Reshaping a nanobody against a DUF5615 domain-containing protein

A binder at this site on a DUF5615 domain-containing protein faces mixed chemistry: hydrophobic loop residues lie beside charged helical ones. Covering the first is favorable, while taking water from the second, or from exposed backbone, has a cost unless new partners are supplied.

The target sequence is: MKFLVDENTGIKVSHFLSEQGYDSVSATEKFLGFTDKVILKKAEQEKRIVITNDKDFGDLIFYHGLNSRGVVLLRLVDESVQNKIKIIKILLEKHQDKIKGNFVVVSENNIRVRKL

The starting nanobody (VHH) is: EVQLVESGGGLVRAGGSLRLSCAASLRSSDLRINGSGWFRQDPGKEREFVAAIQWIEGITSYPDSVKGRFTISKDNARNAVYLQMNNLKPEDTAVYYCAVSVYNPRSGTYRLYWGQGTQVTVSS

The predicted pose of the binder on its target:
């Protein structure tokens, strides 16, 4: 499973995924300065799941009709890097089968899945 | 293998202007700058994106909090990037960091390098 971690989510989250053996790229490192629309298109071209805390990705997909093979939207009260990593760990350990082909909204206490 | 030298920070009154500079030294001739940007950080918070510029095409990007007030530019010959900050507000007070994305064609990878940071203080 391949990932693109959005700029607002952070470089350290992408590096964590790489340390766990996933093919992960950081939008900050590879696509510094690109818009969310361009990033979503690049993620689809490279067959990557987008990890983001920016709800505007939902608008790009559901309102504007852009293609994606999967999005994980983090809606966390605690936006620290440590908490993001903790939540992503739990998601990948317990719900990895729900990610591909879906728009997944994850909070500290809940996961919501919407088919793309 | 990449060194960044930042300058131009300091103390300024609200409504004033500052210009930050960042020069990159690439130790290998086959390294390529992919893009550059500025980030800022308040104590106890994570770094916040401020401005970016793509190295070849010159396309720029800004968050709403600085759009219209800050301008990023570059000098390809000097491997330098600049941030012009106008109409400064007390909430712009932070340590500002230059970042340069460098492509290594031998490995096919991108790496982000950071400057040491320069303090910008905006007094009311």

Structures and outcomes alike come from a prediction model, so every effect on binding is a presumably sensible guess and none is a measurement. Numbering runs sequentially along each chain, without an antibody scheme. In each round, a script makes swaps in the best nanobody so far, the incumbent.

The run opens with Gly35 to Ala in CDR1, and computed binding goes up sharply. Glycine only grazes the target's Leu32, whereas the new methyl group rests against it, probably filling a small hydrophobic gap. The Ala35 design becomes the incumbent.

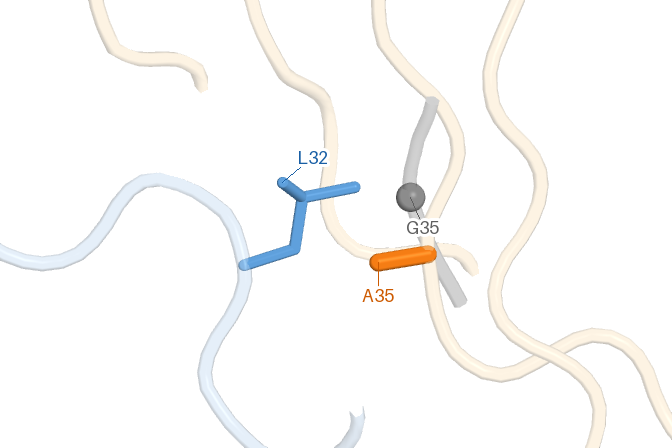
Gly35 to Ala beside the target's Leu32, with the old side chain in gray, the new one in orange and target residues in blue. Here and below, any dashes link polar atoms that lie close in one sampled model; the text follows the consensus of the predictions, so the two can differ.

Round two pairs Ser61 to Gln in CDR2 with Tyr110 to Ile in CDR3, and ranks far lower. In the incumbent, Ser61 lies against the target's Gly33 and hydrogen-bonds to its backbone, while Tyr110 covers the target's Glu29 and Lys30. The variant cannot be placed reliably on the target. Glutamine may be too long, or isoleucine a poor substitute for a broad ring.

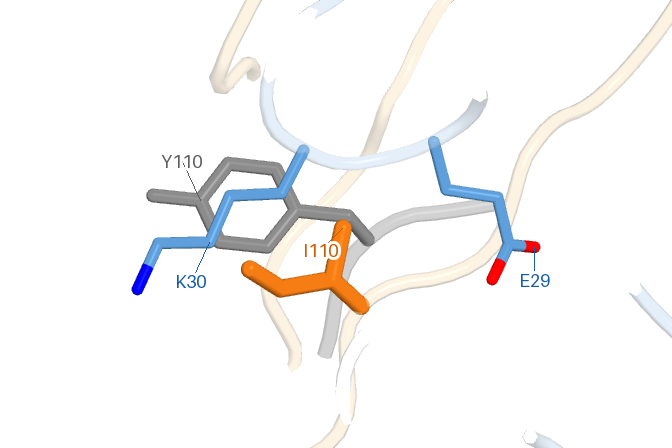
Tyr110 to Ile, with the target's Glu29 and Lys30.

At the same positions, Ser61 to Gly with Tyr110 to Phe is predicted to bind worse. Glycine gives up the hydrogen bond and most of the contact with the target's Gly33, while phenylalanine still covers Glu29 and Lys30. The binder's Asn34 gains a bond to the target's Glu29 backbone and its Ile59 meets the target's Phe34, but these do not compensate. Either missing hydroxyl could be responsible.

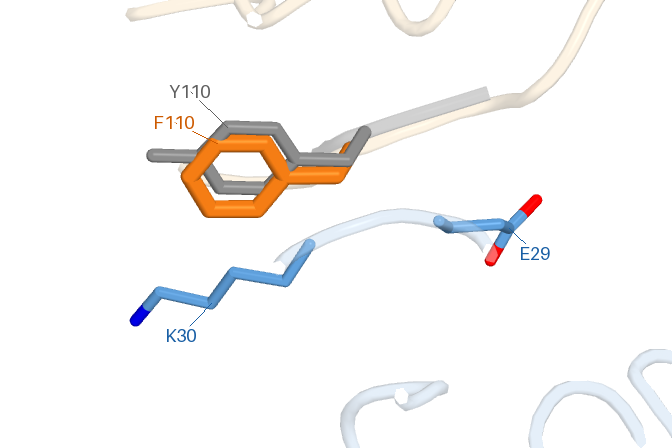
Tyr110 to Phe, with the target's Glu29 and Lys30.

Asn34 to Asp in CDR1, together with Arg111 to Asn in CDR3, is far inferior by the score. The incumbent's Asn34 hydrogen-bonds to the backbone of the target's Lys30, and its Arg111 both leans on and hydrogen-bonds to the target's His15. No trustworthy complex emerges for the variant. Aspartate cannot donate a side-chain hydrogen bond and asparagine lacks arginine's reach, so both are plausible causes.

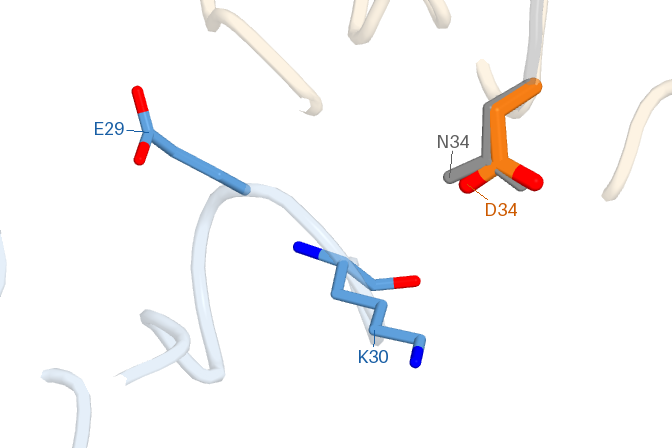
Asn34 to Asp, laid onto the incumbent's pose near the target's Glu29 and Lys30.

Ser36 to Ala in CDR1 leaves computed binding about level. Both side chains merely brush the target's Leu32, suggesting that the hydroxyl contributes little. The incumbent keeps its serine.

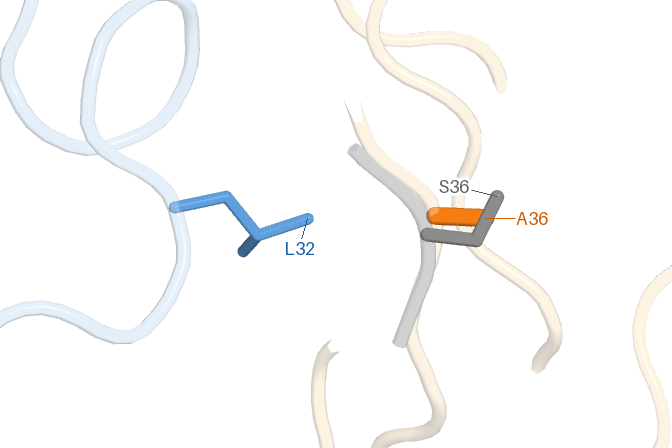
Ser36 to Ala, with the target's Leu32.

Round six brings Ala52 to Asp and Gln54 to Asn, both in CDR2, and is predicted to diminish binding greatly. Ala52 normally sits against the target's Leu32 and Gln54 against its Phe34, but the variant's placement is uncertain. Burying a carboxylate beside leucine would be costly, and the shorter amide may fall short of the ring.

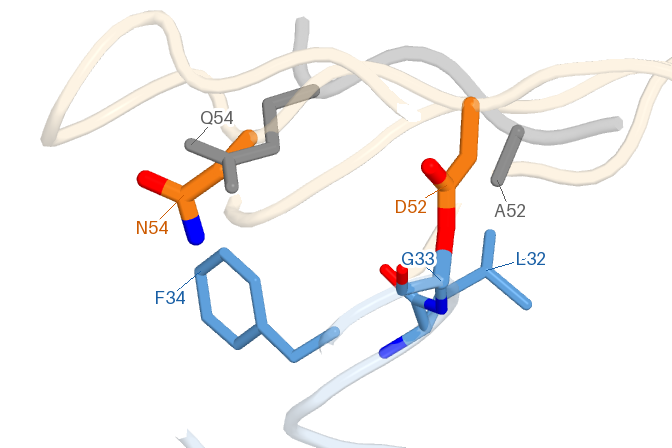
Ala52 to Asp and Gln54 to Asn, with the target's Leu32, Gly33 and Phe34.

With Ile56 to Asp in CDR2 and Val102 to Leu in CDR3, the ranking is essentially unchanged. Neither position holds a lasting contact with the target before or after, which probably explains why even a new charge is tolerated. Neither swap is adopted in this round.

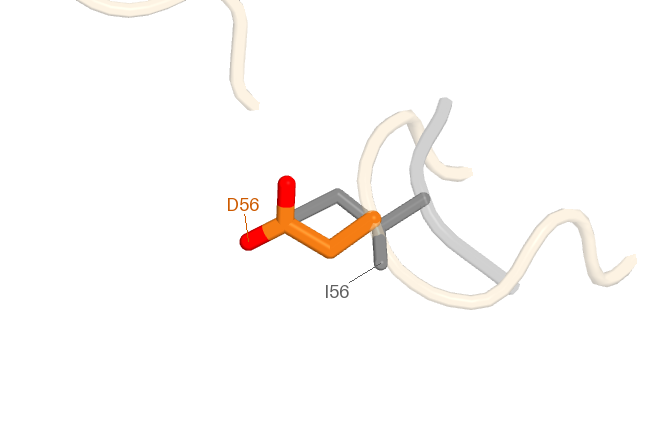
Ile56 to Asp, with no target residue near enough to draw.

Ser36 to Thr and Gly37 to Ser, neighbors in CDR1, together rank lower. Both original residues skim the target's Leu32; now Thr36 loses touch, Ser37 hydrogen-bonds to the Leu32 backbone, and the nanobody shifts. Its Ala52 and Ser61 reach the target's Phe34, and its Glu57 pairs with the target's Lys42. However, Ala35 and Ala52 come off Leu32, and Ser61 no longer rests on the target's Gly33. The lost packing seems to outweigh the gains.

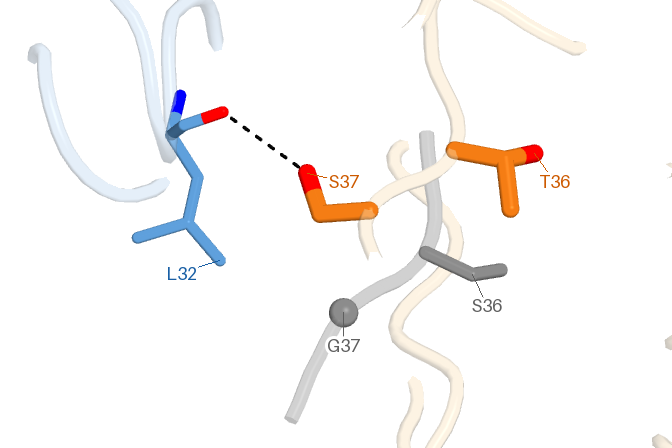
Gly37 to Ser and Ser36 to Thr, with the target's Leu32.

Next come Ala52 to Leu in CDR2 and Ser101 to Asn in CDR3, and computed binding goes down steeply. The incumbent's Ala52 touches the target's Leu32, and its Ser101 hydrogen-bonds to the target's Glu29 backbone. The variant has no dependable binding geometry. Both replacements are larger, so crowding is a reasonable guess.

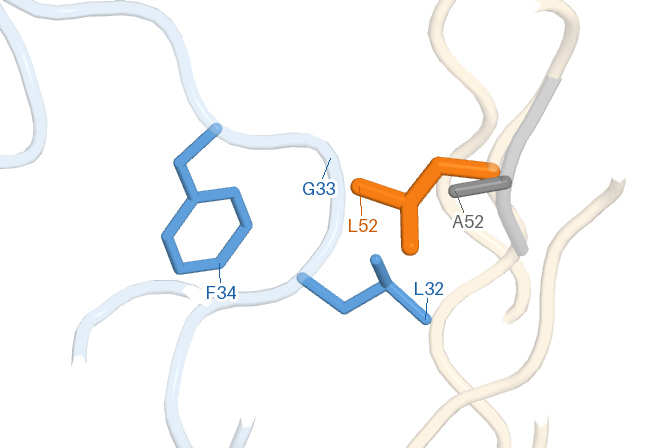
Ala52 to Leu, laid onto the incumbent's pose by the target's Leu32, Gly33 and Phe34.

Round ten combines Gln54 to Met and Ile59 to Leu in CDR2, and is predicted to boost binding. Where glutamine meets only the target's Phe34, methionine reaches Phe31 too, and Leu59 settles on Phe34 where isoleucine has no stable contact. Flexible hydrophobic side chains plausibly suit these rings, though the credit cannot be divided.

The nanobody also moves, bringing its Ala52 and Ser61 against Phe34 and its Glu57 into a salt bridge with the target's Lys42. Its framework Phe39 leaves the target's Leu32, and Ser61 loses both its bond and its packing with the target's Gly33. Unlike in round eight, Ala35 and Ala52 stay on Leu32. Met54 and Leu59 join Ala35 in the incumbent.

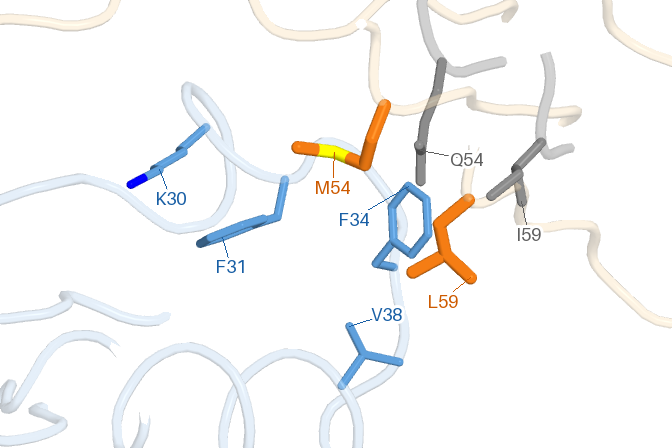
Gln54 to Met and Ile59 to Leu, with the target's Lys30, Phe31, Phe34 and Val38.

Ser61 to Phe, alone in CDR2, ranks far lower. The ring contacts the target's Phe34 as serine does, and the binder's Phe39 returns to the target's Leu32. But Ala35 parts from Leu32, Ala52 from Phe34 and Met54 from the target's Phe31. Bulk here appears to pry the neighboring contacts apart.

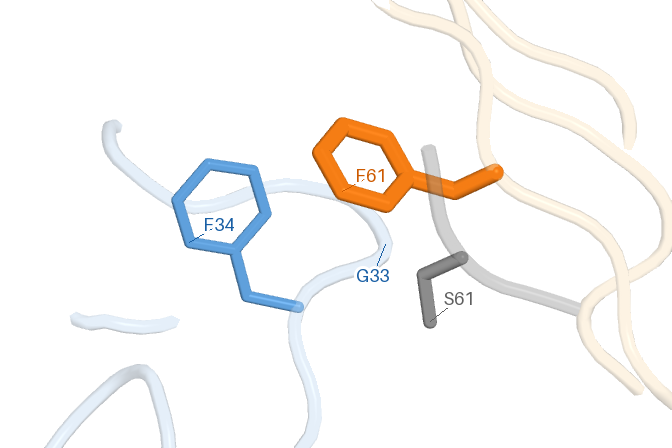
Ser61 to Phe, with the target's Gly33 and Phe34.

Ala35 to Lys in CDR1 with Ala52 to Gln in CDR2 is predicted to bind much worse. Both alanines lie against the target's Leu32, with Ala52 also on Phe34, and the variant finds no convincing position. Long polar side chains probably lack both room and partners on this hydrophobic patch.

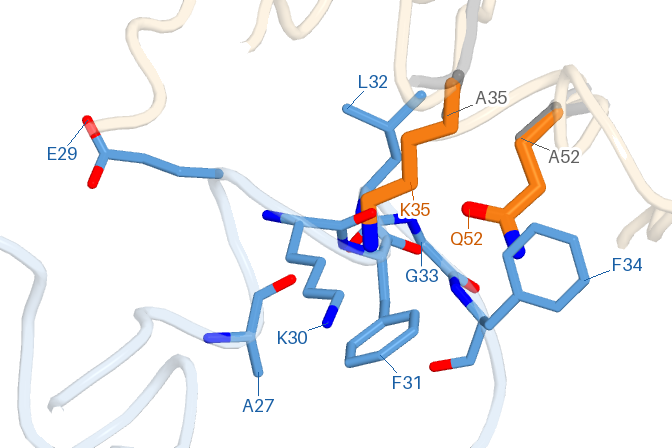
Ala35 to Lys and Ala52 to Gln, laid onto the incumbent's pose, with target residues including Phe31, Leu32 and Phe34.

Ala35 to Phe with Ala52 to Phe is far inferior by the score. The alanine contacts with the target's Leu32 and Phe34 again give way to an uncertain complex. Since these replacements are hydrophobic, size looks like a problem in itself for at least one of the positions.

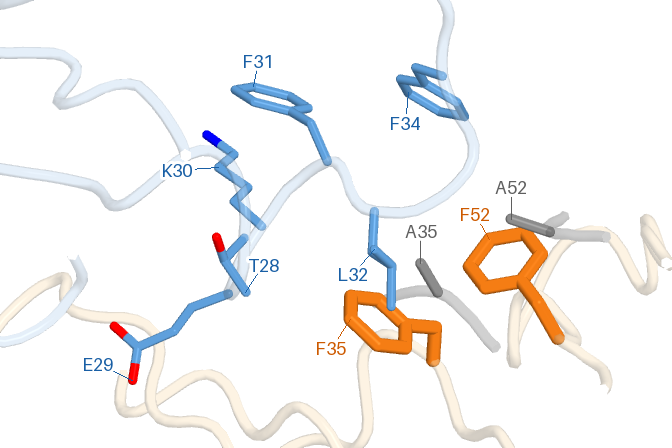
Ala35 to Phe and Ala52 to Phe, with target residues including Phe31, Leu32 and Phe34.

In round fourteen, Asn34 to Asp and Gly37 to Phe in CDR1 send computed binding far down. The incumbent's Asn34 bonds to the target's Lys30 backbone and its Gly37 just reaches the target's Leu32; the variant is too uncertain to show contacts. A ring may not fit where glycine sits. Asp34 has now appeared in two poorly ranked designs, though never alone.

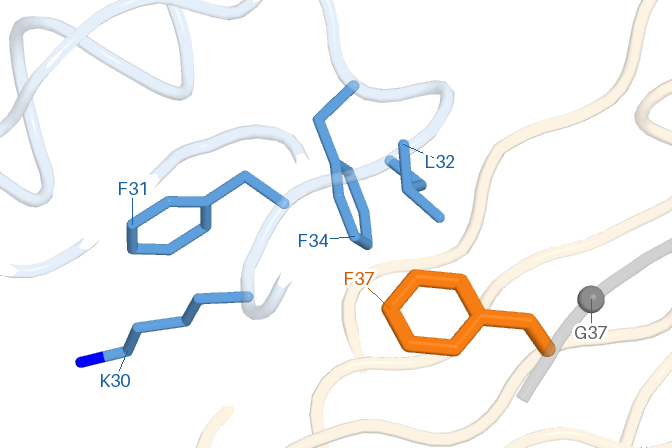
Gly37 to Phe, with the target's Lys30, Phe31, Leu32 and Phe34.

Ser61 to Gly in CDR2 with Val102 to Leu in CDR3 is superior by the score. Glycine keeps only a trace of serine's contact with the target's Phe34, and position 102 still has no steady partner. The gains lie elsewhere: the binder's Phe39 regains the target's Leu32, and its Arg111 forms a salt bridge with the target's Glu29.

Both swaps enter the incumbent. Glycine may cost less than in round three because the serine's bond to the target's Gly33 is already gone, but the accompanying swap also differs, so neither change is isolated.

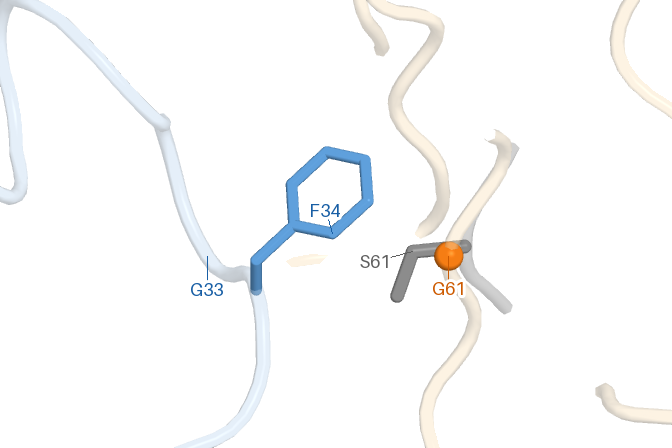
Ser61 to Gly, with the target's Gly33 and Phe34.

Tyr110 to Gln and Leu112 to Lys, both in CDR3, are predicted to diminish binding severely. By now Tyr110 spans the target's Val25, Glu29 and Lys30 and hydrogen-bonds to that lysine, while Leu112 bridges the target's Glu29 and Leu32. The variant cannot be positioned with confidence. Even charged residues have nonpolar stems, which a ring and a leucine probably cover better than these polar replacements.

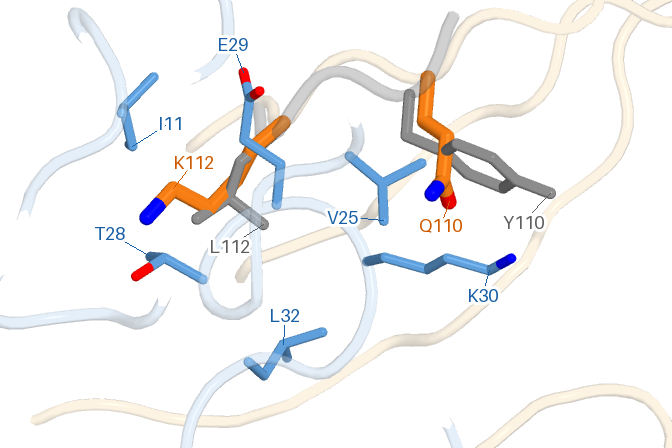
Tyr110 to Gln and Leu112 to Lys, laid onto the incumbent's pose, with target residues including Val25, Glu29, Lys30 and Leu32.

Ala35 to Ile in CDR1 ranks far lower. Isoleucine extends alanine's contact with the target's Leu32 to Phe31 and Phe34, and the binder's Met54 picks up the target's Lys42. These added contacts do not explain the drop. Strain from a branched side chain in a methyl-sized space would fit the other results at this position.

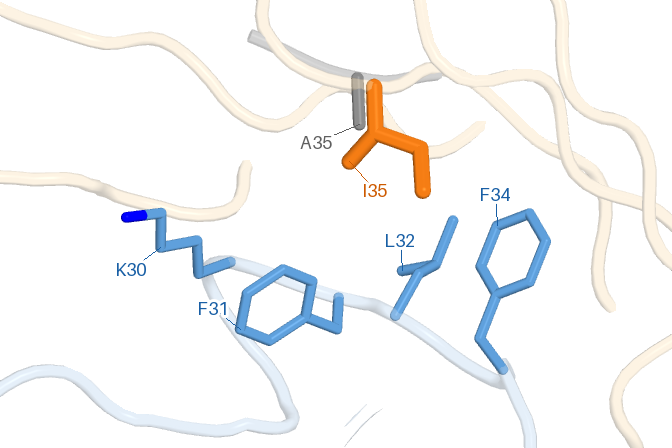
Ala35 to Ile, with the target's Lys30, Phe31, Leu32 and Phe34.

Leu59 to Phe in CDR2 with Ser101 to Thr in CDR3 is predicted to bind much worse. Phe59 keeps the target's Phe34 and adds Val38, while Thr101 keeps the bond to the target's Glu29 backbone and presses on Glu29 and Leu32. Meanwhile the binder's Tyr110 loses its hydrogen bond to the target's Lys30, and Glu29 loses its salt bridge with Arg111 and its contact with Leu112. Either larger side chain may be unsettling CDR3.

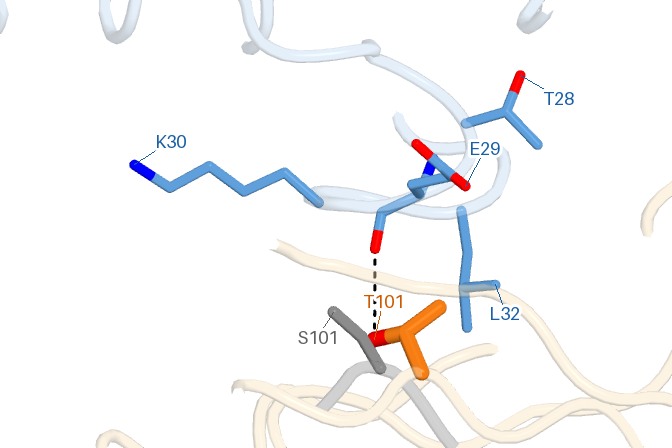
Ser101 to Thr, with the target's Thr28, Glu29, Lys30 and Leu32.

With Gly37 to Trp in CDR1 and Leu112 to Thr in CDR3, computed binding falls a long way. Gly37 lies at the edge of the target's Leu32 and Leu112 covers both Leu32 and Glu29, whereas the variant yields no reliable arrangement. Tryptophan may collide with the target, and threonine offers less hydrophobic surface.

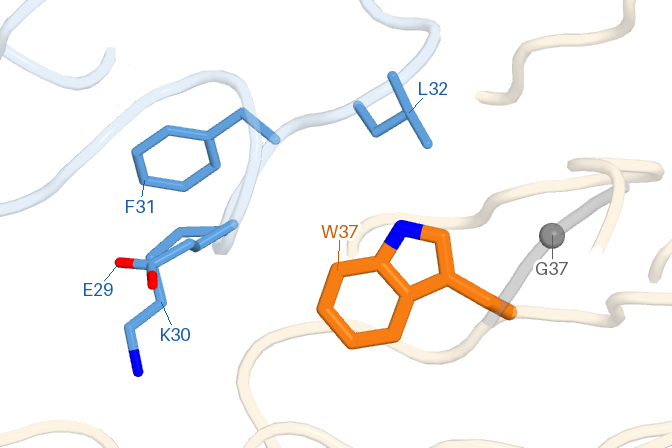
Gly37 to Trp, with the target's Glu29, Lys30, Phe31 and Leu32.

The best design overall is the incumbent from round fifteen, carrying Gly35 to Ala, Gln54 to Met, Ile59 to Leu, Ser61 to Gly and Val102 to Leu. It ranks far higher than the start, and its interface is predicted with confidence.

Its sequence is: EVQLVESGGGLVRAGGSLRLSCAASLRSSDLRINASGWFRQDPGKEREFVAAIMWIEGLTGYPDSVKGRFTISKDNARNAVYLQMNNLKPEDTAVYYCAVSLYNPRSGTYRLYWGQGTQVTVSS

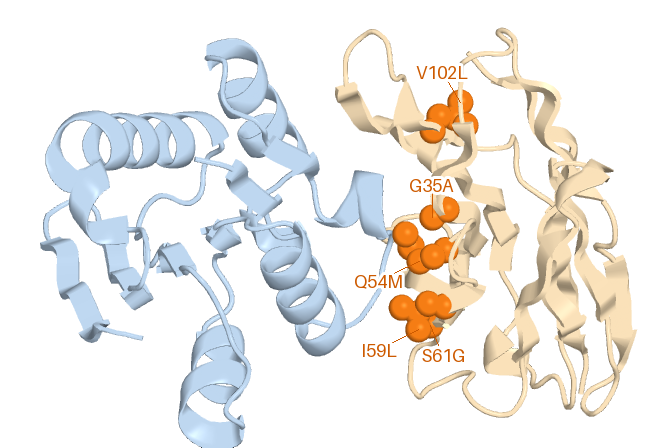
The whole final complex, with the target in pale blue, the binder in pale orange and side chains that differ from the start as orange spheres.

The predictions favor a close hydrophobic fit around the target's loop from Leu32 to Phe34. The binder's Ala35, Phe39, Ala52 and Leu112 surround Leu32, and its framework Phe49 lies on Gly33. Its Ala52, Met54 and Leu59 cover Phe34, with the methionine also reaching the target's Phe31. The preferred pattern in the binder is alanine at 35 and 52, glycine at 37, a very small residue at 61, and medium-sized hydrophobic side chains at 54, 59 and 112.

Around that core, the predictions favor keeping the polar partners. The binder's Asn34 and Ser101 bond to the target's backbone at Lys30 and Glu29, and its Tyr110 lies across the target's Val25, Glu29 and Lys30. Its Arg111 engages the target's His15 and Glu29, and its Glu57 pairs with the target's Lys42. Support for these comes from modelled contacts and paired swaps, so their individual worth is uncertain.

The clearest thing to avoid is bulk at binder positions 35 and 61, where single swaps sharply lower computed binding. Paired swaps also argue against large or charged residues at 52, aromatic rings at 37, and giving up the ring at 110 or the leucine at 112. At this site, the predictions favor small side chains that let their neighbors seat well over larger ones that simply touch more of the target.